Antibody Fv variants against an archaeal OB-fold protein

The target was an OB-fold nucleic acid binding domain protein from Euryarchaeota.

Target sequence: MPDRFTKSPFKKVKIKEIPNEKYVSVVGAIIKKDRNDILLDDGTGQIEVVFGEDITFKEGDIVRVFGVAISGSLKGELIQDMSELDIKLYRESFDKIKSLYYK

Starting Fv, numbered sequentially along each chain: VH: EVQLVQSGAEVKKPGSSVKVSCKASGGTFSRMAFSWVRQAPGQGLEWMGGISIFFVTPNYAQKFQGRVTITADESTSTAYMELSSLRSEDTAVYYCARSEGAAYADIDSWGQGTLVTVSS VL: NFMLTQPHSVSESPGKTVTISCTRSSGSIGRYPVYWYQQRPGSAPTTVIYGRSERPSGVPDRFSGSIDSSSNSASLTISGLKTEDEADYYCQSFDSSTREVVFGGGTKLTVL

All structures here were computed, and every effect on binding is a prediction rather than a measurement.

1. Mutating light-chain Arg99 to Gln, in CDR-L3, gave a poorer predicted binder than the starting design, which remained the reference. The mutation replaced a long, positively charged side chain with a shorter, neutral one. Neither antibody could be placed reliably on the target, so there were no contacts to explain the difference.

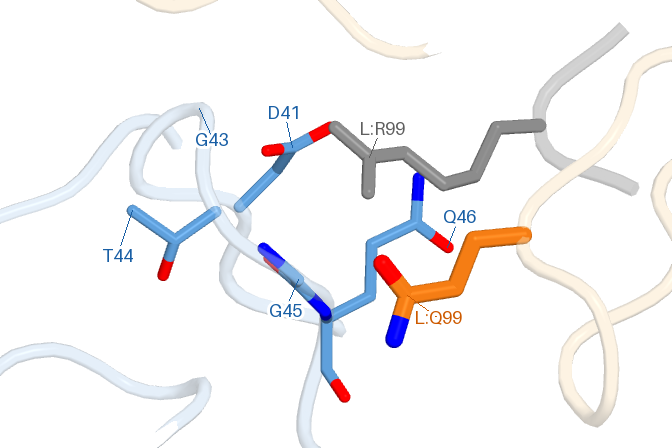
Light-chain Arg99 to Gln near target Asp41, Gly43 and Gln46, with the old side chain in gray, the new one in orange and target residues in blue. Here and below, any dashes link polar atoms that lie close in one sampled model; only those that persist from model to model count as bonds in the text.

2. Heavy-chain Gly101 to Asn, in CDR-H3, also made a poorer predicted binder. Asparagine added a polar side chain at a position that had none, but the binding geometry was uncertain both before and after, leaving the cause open.

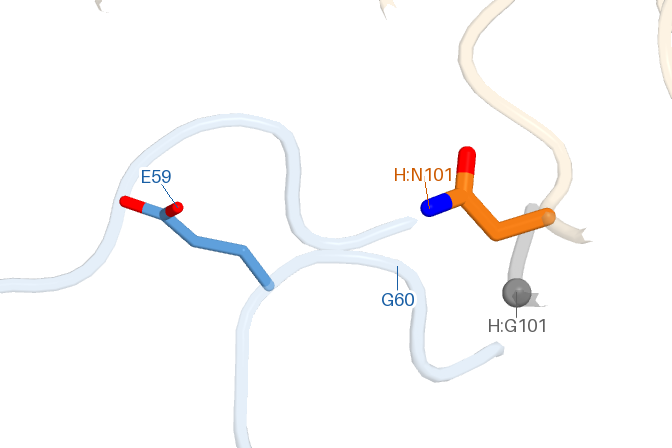
Heavy-chain Gly101 to Asn beside target Glu59 and Gly60.

3. Changing heavy-chain Ala103 to Phe, in CDR-H3, produced a better predicted binder, which became the reference. The complex now had a well-defined pose, with the new ring resting against target Ile31. A large nonpolar side chain probably covered that hydrophobic residue in a way alanine's methyl group could not.

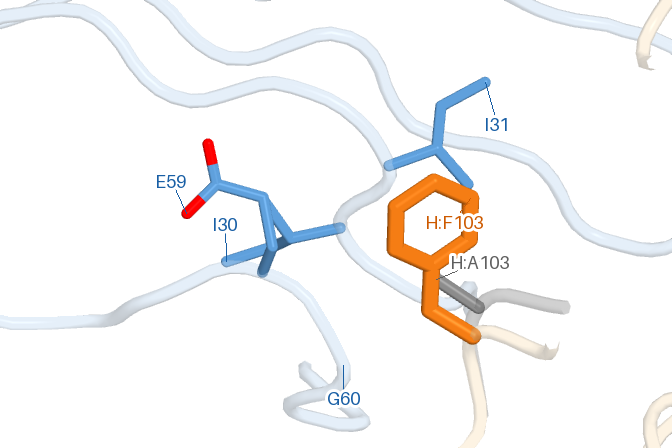
Heavy-chain Ala103 to Phe with target Ile30, Ile31, Glu59 and Gly60.

4. This round combined light-chain Arg52 to Glu, in CDR-L2, with light-chain Arg99 to Gln, and the result was a poorer predicted binder. In the reference, Arg52 formed a salt bridge with target Glu59 and a hydrogen bond to the backbone of target Lys33, while Arg99 paired with target Asp41. The variant had no dependable pose. Removing two positive partners of acidic residues, and making one of them negative, was a plausible cause, although the two effects could not be separated.

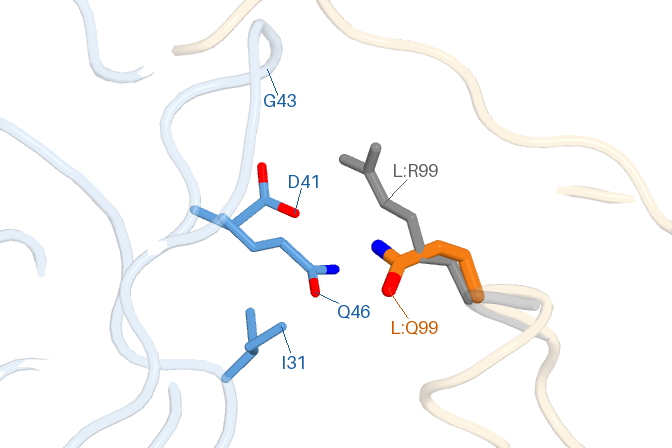
Light-chain Arg99 to Gln, with the variant laid onto the earlier design's pose near target Ile31, Asp41, Gly43 and Gln46.

5. With heavy-chain Phe54 to His, in CDR-H2, the Fv became a far poorer predicted binder. The phenylalanine had nestled among target Val27, Ile62, Leu85, Ile87 and Tyr90, with its backbone hydrogen-bonded to target Arg91. With histidine, the antibody could no longer be positioned with confidence. The smaller, more polar ring was presumably a bad match for such a hydrophobic pocket.

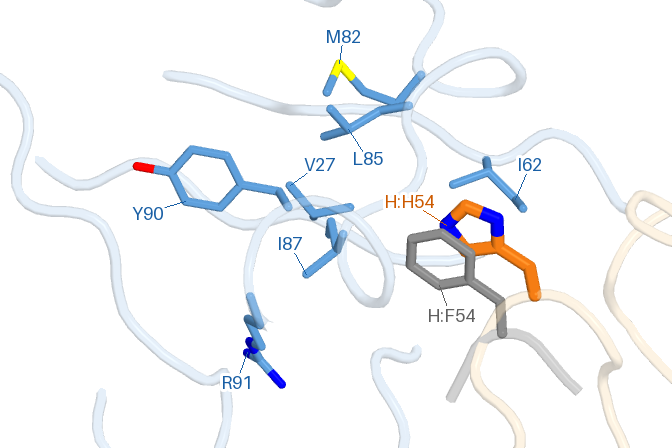
Heavy-chain Phe54 to His among target Val27, Ile62, Leu85, Ile87, Tyr90 and Arg91.

6. Heavy-chain Arg31 to Lys, in CDR-H1, and light-chain Tyr32 to Arg, in CDR-L1, together gave a poorer predicted binder. Arg31 had hydrogen-bonded to the backbone of target Met82, Ser83 and Leu85, whereas lysine only leaned on target Ile87. Light-chain position 32 traded packing against target Lys32 for a salt bridge with target Glu59, and heavy-chain Phe55 lost contact with target Ala29. The new charge pair apparently did not cover these losses, but neither mutation was tested alone.

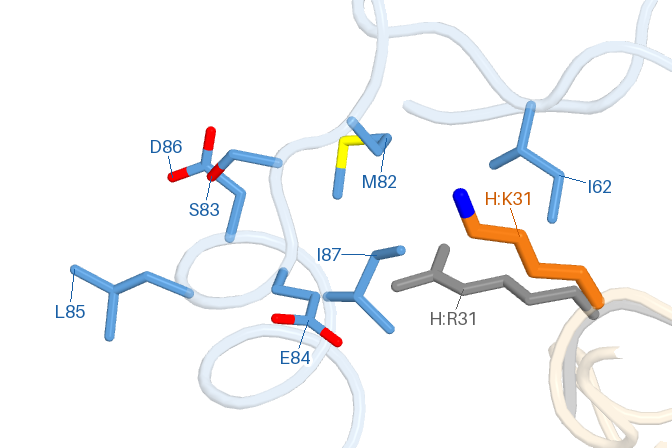
Heavy-chain Arg31 to Lys beside target Ile62 and the stretch from Met82 to Ile87.

7. Heavy-chain Phe54 to Tyr yielded a much poorer predicted binder. Tyrosine kept the aromatic ring and added only a hydroxyl, yet the complex lost its well-defined pose. Taken with the histidine result, this suggested that the pocket around target Ile62, Ile87 and Tyr90 disfavored polar groups, and perhaps lacked room for the extra atom.

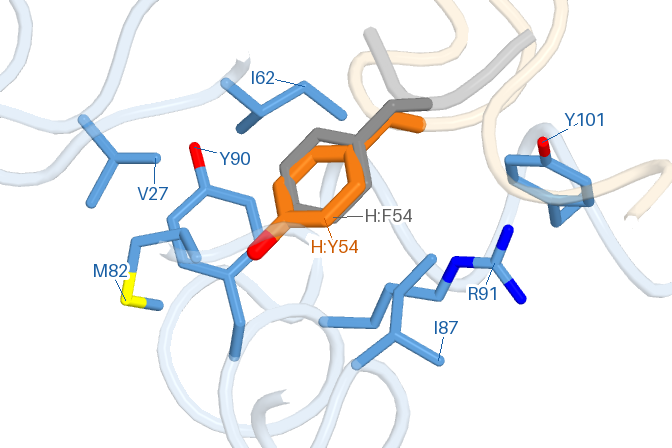
Heavy-chain Phe54 to Tyr among target Val27, Ile62, Met82, Ile87 and Tyr90.

8. Mutating heavy-chain Gly101 to His gave a far better predicted binder, and it was carried forward as the reference. Glycine had only grazed target Gly60, while histidine packed against it. The pose also shifted: heavy-chain Phe55 reached target Tyr90, heavy-chain Phe103 reached target Asp41, and the backbone of light-chain Gly30 hydrogen-bonded to target Lys32. In exchange, heavy-chain Arg31, Phe54 and Phe55 lost contacts with target Met82, Val27 and Ala29, respectively. A flat ring may have suited the exposed backbone at Gly60. Simply adding a side chain seemed insufficient, given asparagine in round 2, though that was tested before Phe103 was present.

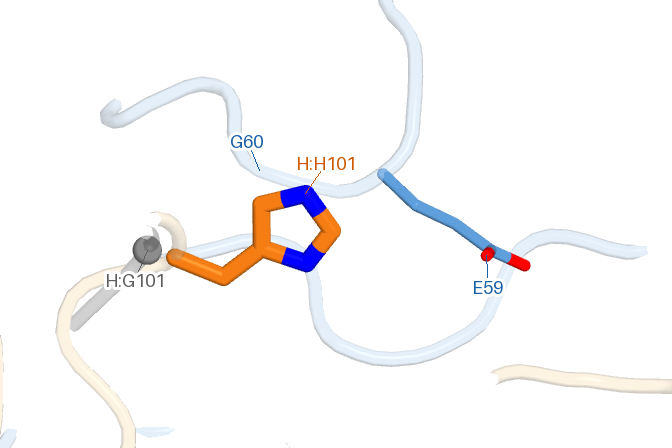
Heavy-chain Gly101 to His near target Glu59 and Gly60, with the old binder laid onto the new pose.

9. Light-chain Arg99 to Asn left the Fv a far poorer predicted binder. Arginine had formed a salt bridge with target Asp41 and lain along target Gly43 and Thr44. Asparagine instead hydrogen-bonded to target Gln46. Elsewhere, heavy-chain Asn59 gained a hydrogen bond to the backbone of target Gly43, and heavy-chain Phe54 stopped packing against target Arg91. Neutral hydrogen bonds seemed an inadequate substitute for arginine's charge and reach.

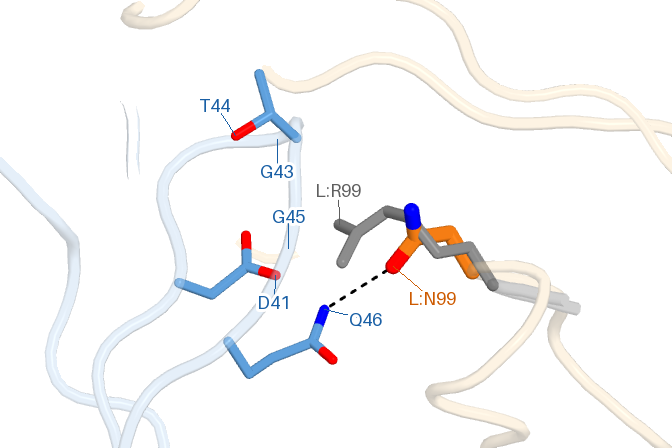
Light-chain Arg99 to Asn with target Asp41, Gly43, Thr44 and Gln46.

10. Two CDR-H3 mutations, heavy-chain Phe103 to His and Asp106 to Trp, made a much poorer predicted binder. His103 kept the packing against target Ile31 and Asp41 and added a hydrogen bond to the latter. Trp106 spread over target Ile30, Ile31, Glu59 and Gly60, where aspartate had only brushed Ile31. Heavy-chain Arg31 also gained hydrogen bonds to the target backbone. However, light-chain Arg31 came close to the like-charged target Lys32, light-chain Gly30 lost its hydrogen bond to that lysine, and heavy-chain Phe54 and light-chain Arg99 each lost some packing. The local gains may have come at the expense of the wider fit, with neither mutation identifiable as the cause.

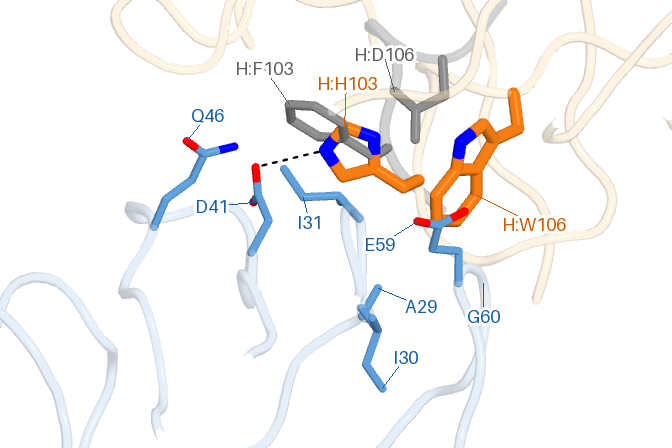
Heavy-chain Phe103 to His and Asp106 to Trp with target Ile30, Ile31, Asp41, Glu59 and Gly60.

11. Changing light-chain Phe94 to Leu, in CDR-L3, resulted in a poorer predicted binder. The ring had rested against target Gln46, whereas leucine made only glancing contact with Gln46 and target Ile31. Nearby gains, including a hydrogen bond from light-chain Ser96 to Gln46, came with the loss of heavy-chain Phe54's packing against target Arg91. Hydrophobicity alone apparently could not replace the ring's broad face.

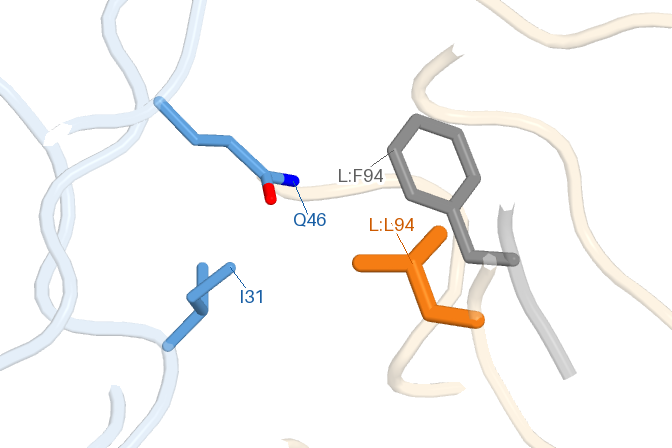
Light-chain Phe94 to Leu beside target Ile31 and Gln46.

12. Light-chain Phe94 to Asp gave a far poorer predicted binder. Aspartate hydrogen-bonded to target Gln46 instead of packing against it. Light-chain Tyr32 lost contact with target Ile31, and light-chain Arg99 rearranged along the loop around target Gly43. As with leucine, losing the ring probably mattered, and partly burying a negative charge may have added to the cost.

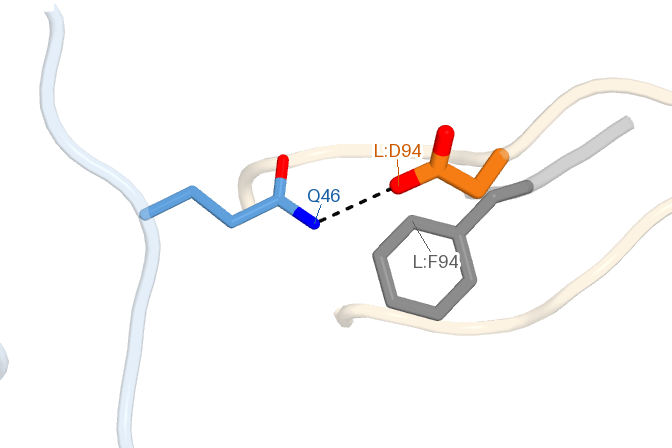
Light-chain Phe94 to Asp beside target Gln46.

13. The variant carrying light-chain Arg99 to Asp was a much poorer predicted binder. Arginine had paired with target Asp41 and packed along target Gly43 and Thr44, but no reliable pose emerged with aspartate. Reversing the charge likely turned an attraction to Asp41 into a repulsion.

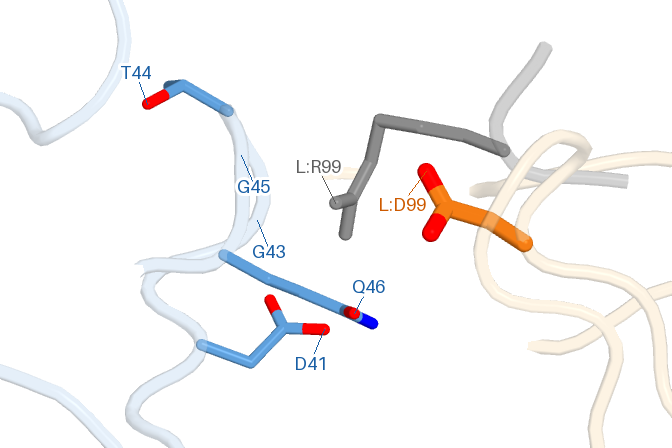
Light-chain Arg99 to Asp near target Asp41 and the stretch from Gly43 to Gln46.

14. Pairing heavy-chain Pro58 to Ala, in CDR-H2, with light-chain Tyr32 to Gln produced a better predicted binder, and both mutations entered the reference. Alanine kept proline's contact with target Tyr101. Glutamine kept tyrosine's hydrogen bond to target Gln46 while giving up its packing against target Ile31, Leu39 and Gln46. The gains lay elsewhere: the backbone of heavy-chain Ile53 hydrogen-bonded to target Tyr102, heavy-chain Phe55 regained target Ala29, and light-chain Pro33 met target Lys32. Removing a rigid proline and a bulky ring may have let the loops settle, but the credit belonged to the pair.

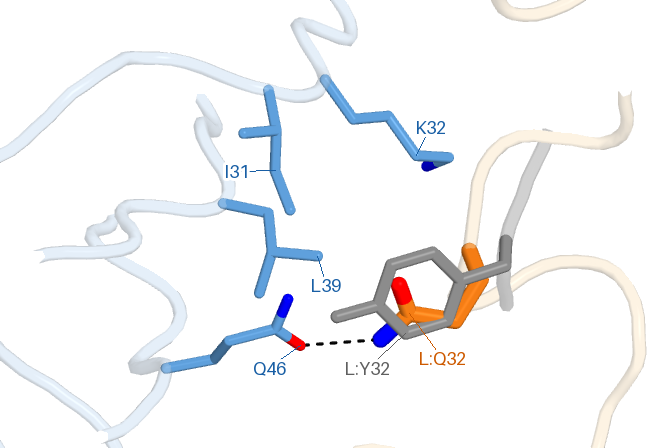
Light-chain Tyr32 to Gln with target Ile31, Lys32, Leu39 and Gln46.

15. Heavy-chain Ile51 to Leu and Phe55 to Tyr, both in CDR-H2, made a far poorer predicted binder. Position 51 moved from target Tyr101 to Leu100. Tyr55 hydrogen-bonded to the backbone of target Ala29 and Asp41 but lost phenylalanine's packing against target Val27 and Ala29. Despite some gains near target Leu85, heavy-chain Ile53 lost its hydrogen bond to target Tyr102, and heavy-chain Phe54 and Val56 lost packing against target Arg91 and Phe94, respectively. Either mutation, or both, could have unseated this closely fitted loop.

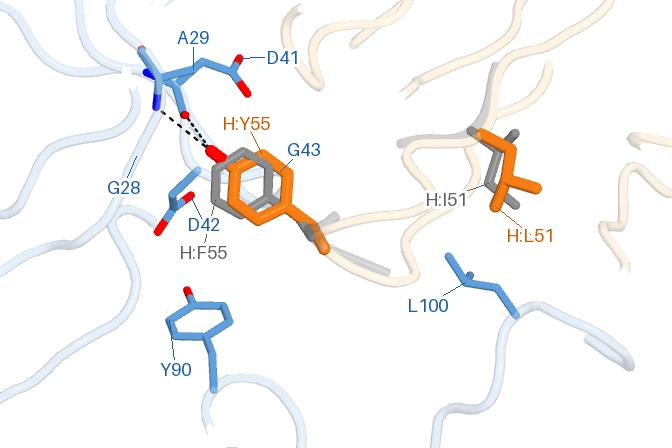
Heavy-chain Ile51 to Leu and Phe55 to Tyr with target Gly28, Ala29, Asp41, Asp42, Tyr90 and Leu100.

16. Mutating light-chain Arg99 to Lys gave a poorer predicted binder. Lysine still touched target Thr44, but lost the salt bridge with target Asp41 and both the hydrogen bond and packing at target Gly43. Positive charge alone seemed insufficient, probably because arginine's longer, branched side chain could engage the carboxylate and the backbone at once.

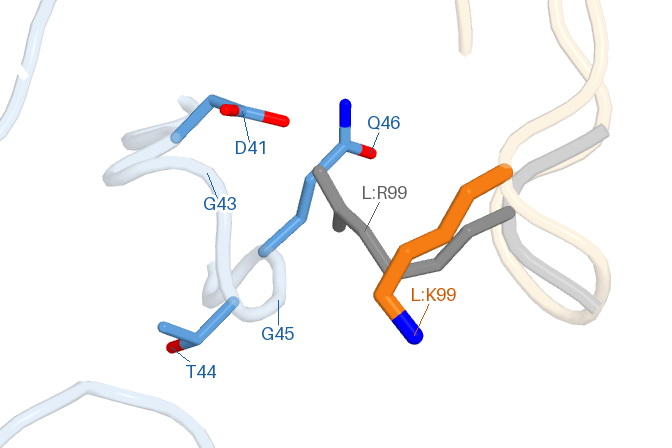
Light-chain Arg99 to Lys beside target Asp41, Gly43 and Thr44.

17. With heavy-chain Arg31 to Tyr, predicted binding was about the same, and the reference kept its arginine. By this stage Arg31 only skimmed target Ile62 and Ile87. Tyrosine packed against both, a reasonable match for nonpolar side chains, but the added contact brought no clear benefit.

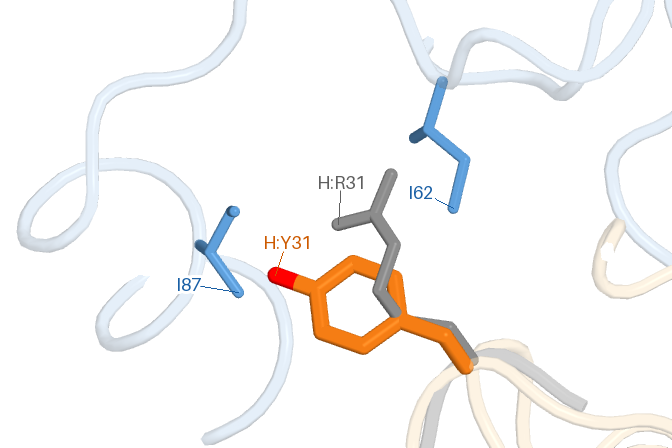
Heavy-chain Arg31 to Tyr beside target Ile62 and Ile87.

18. Light-chain Pro33 to Ile, in CDR-L1, gave a comparable predicted binder and was not kept. Both side chains rested against target Lys32, which suggested that either nonpolar residue could serve there. Heavy-chain Lys19 also came near the like-charged target Lys103, with no evident net effect.

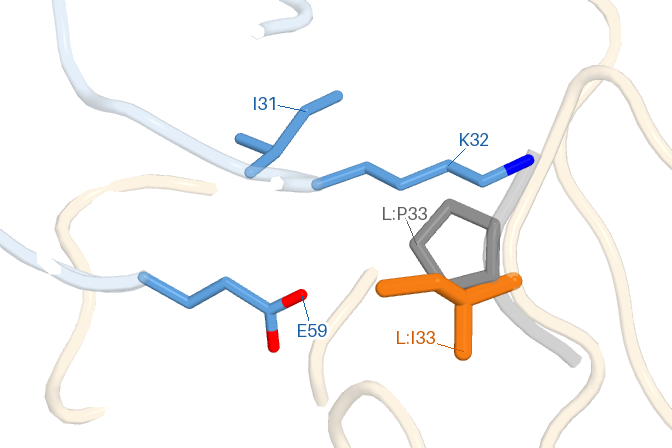
Light-chain Pro33 to Ile with target Ile31, Lys32 and Glu59.

The best design was the reference from round 14, carrying heavy-chain Pro58 to Ala, Gly101 to His and Ala103 to Phe, plus light-chain Tyr32 to Gln. It was a far better predicted binder than the start and had a confidently modeled interface.

Final Fv: VH: EVQLVQSGAEVKKPGSSVKVSCKASGGTFSRMAFSWVRQAPGQGLEWMGGISIFFVTANYAQKFQGRVTITADESTSTAYMELSSLRSEDTAVYYCARSEHAFYADIDSWGQGTLVTVSS VL: NFMLTQPHSVSESPGKTVTISCTRSSGSIGRQPVYWYQQRPGSAPTTVIYGRSERPSGVPDRFSGSIDSSSNSASLTISGLKTEDEADYYCQSFDSSTREVVFGGGTKLTVL

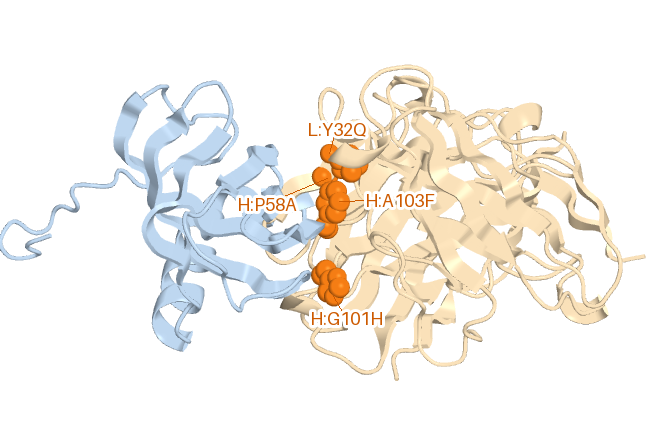
The whole final complex, with the target in pale blue, the binder in pale orange and side chains that differ from the start as orange spheres.

Against this target, the predictions favored a hydrophobic CDR-H2. Heavy-chain Phe54 sat among target Ile62, Ile87, Tyr90 and Arg91, heavy-chain Phe55 covered target Val27 through Ala29, and heavy-chain Val56 met the helical surface from target Phe94 to Tyr101. The heavy-chain framework extended this surface, with Ala72 hydrogen-bonded to the backbone of target Tyr101 and Glu74 paired with target Arg91. In CDR-H3, rings were favored: heavy-chain His101 against target Gly60, and heavy-chain Phe103 against target Ile31 and Asp41.

On the light chain, the predictions favored arginine specifically at position 99, to reach target Asp41 and Gly43, and phenylalanine at position 94 against target Gln46. Light-chain Arg52 supplied another salt bridge, to target Asp34 in the final model. Light-chain Gln32 and heavy-chain Ala58 were favored as a pair, while heavy-chain position 31 tolerated tyrosine and light-chain position 33 tolerated isoleucine.

The predictions argued against polar rings at heavy-chain position 54, giving up the ring at light-chain position 94, and shortening, neutralizing or reversing light-chain Arg99. They also disfavored variants that gained hydrogen bonds while losing packing at these anchor positions.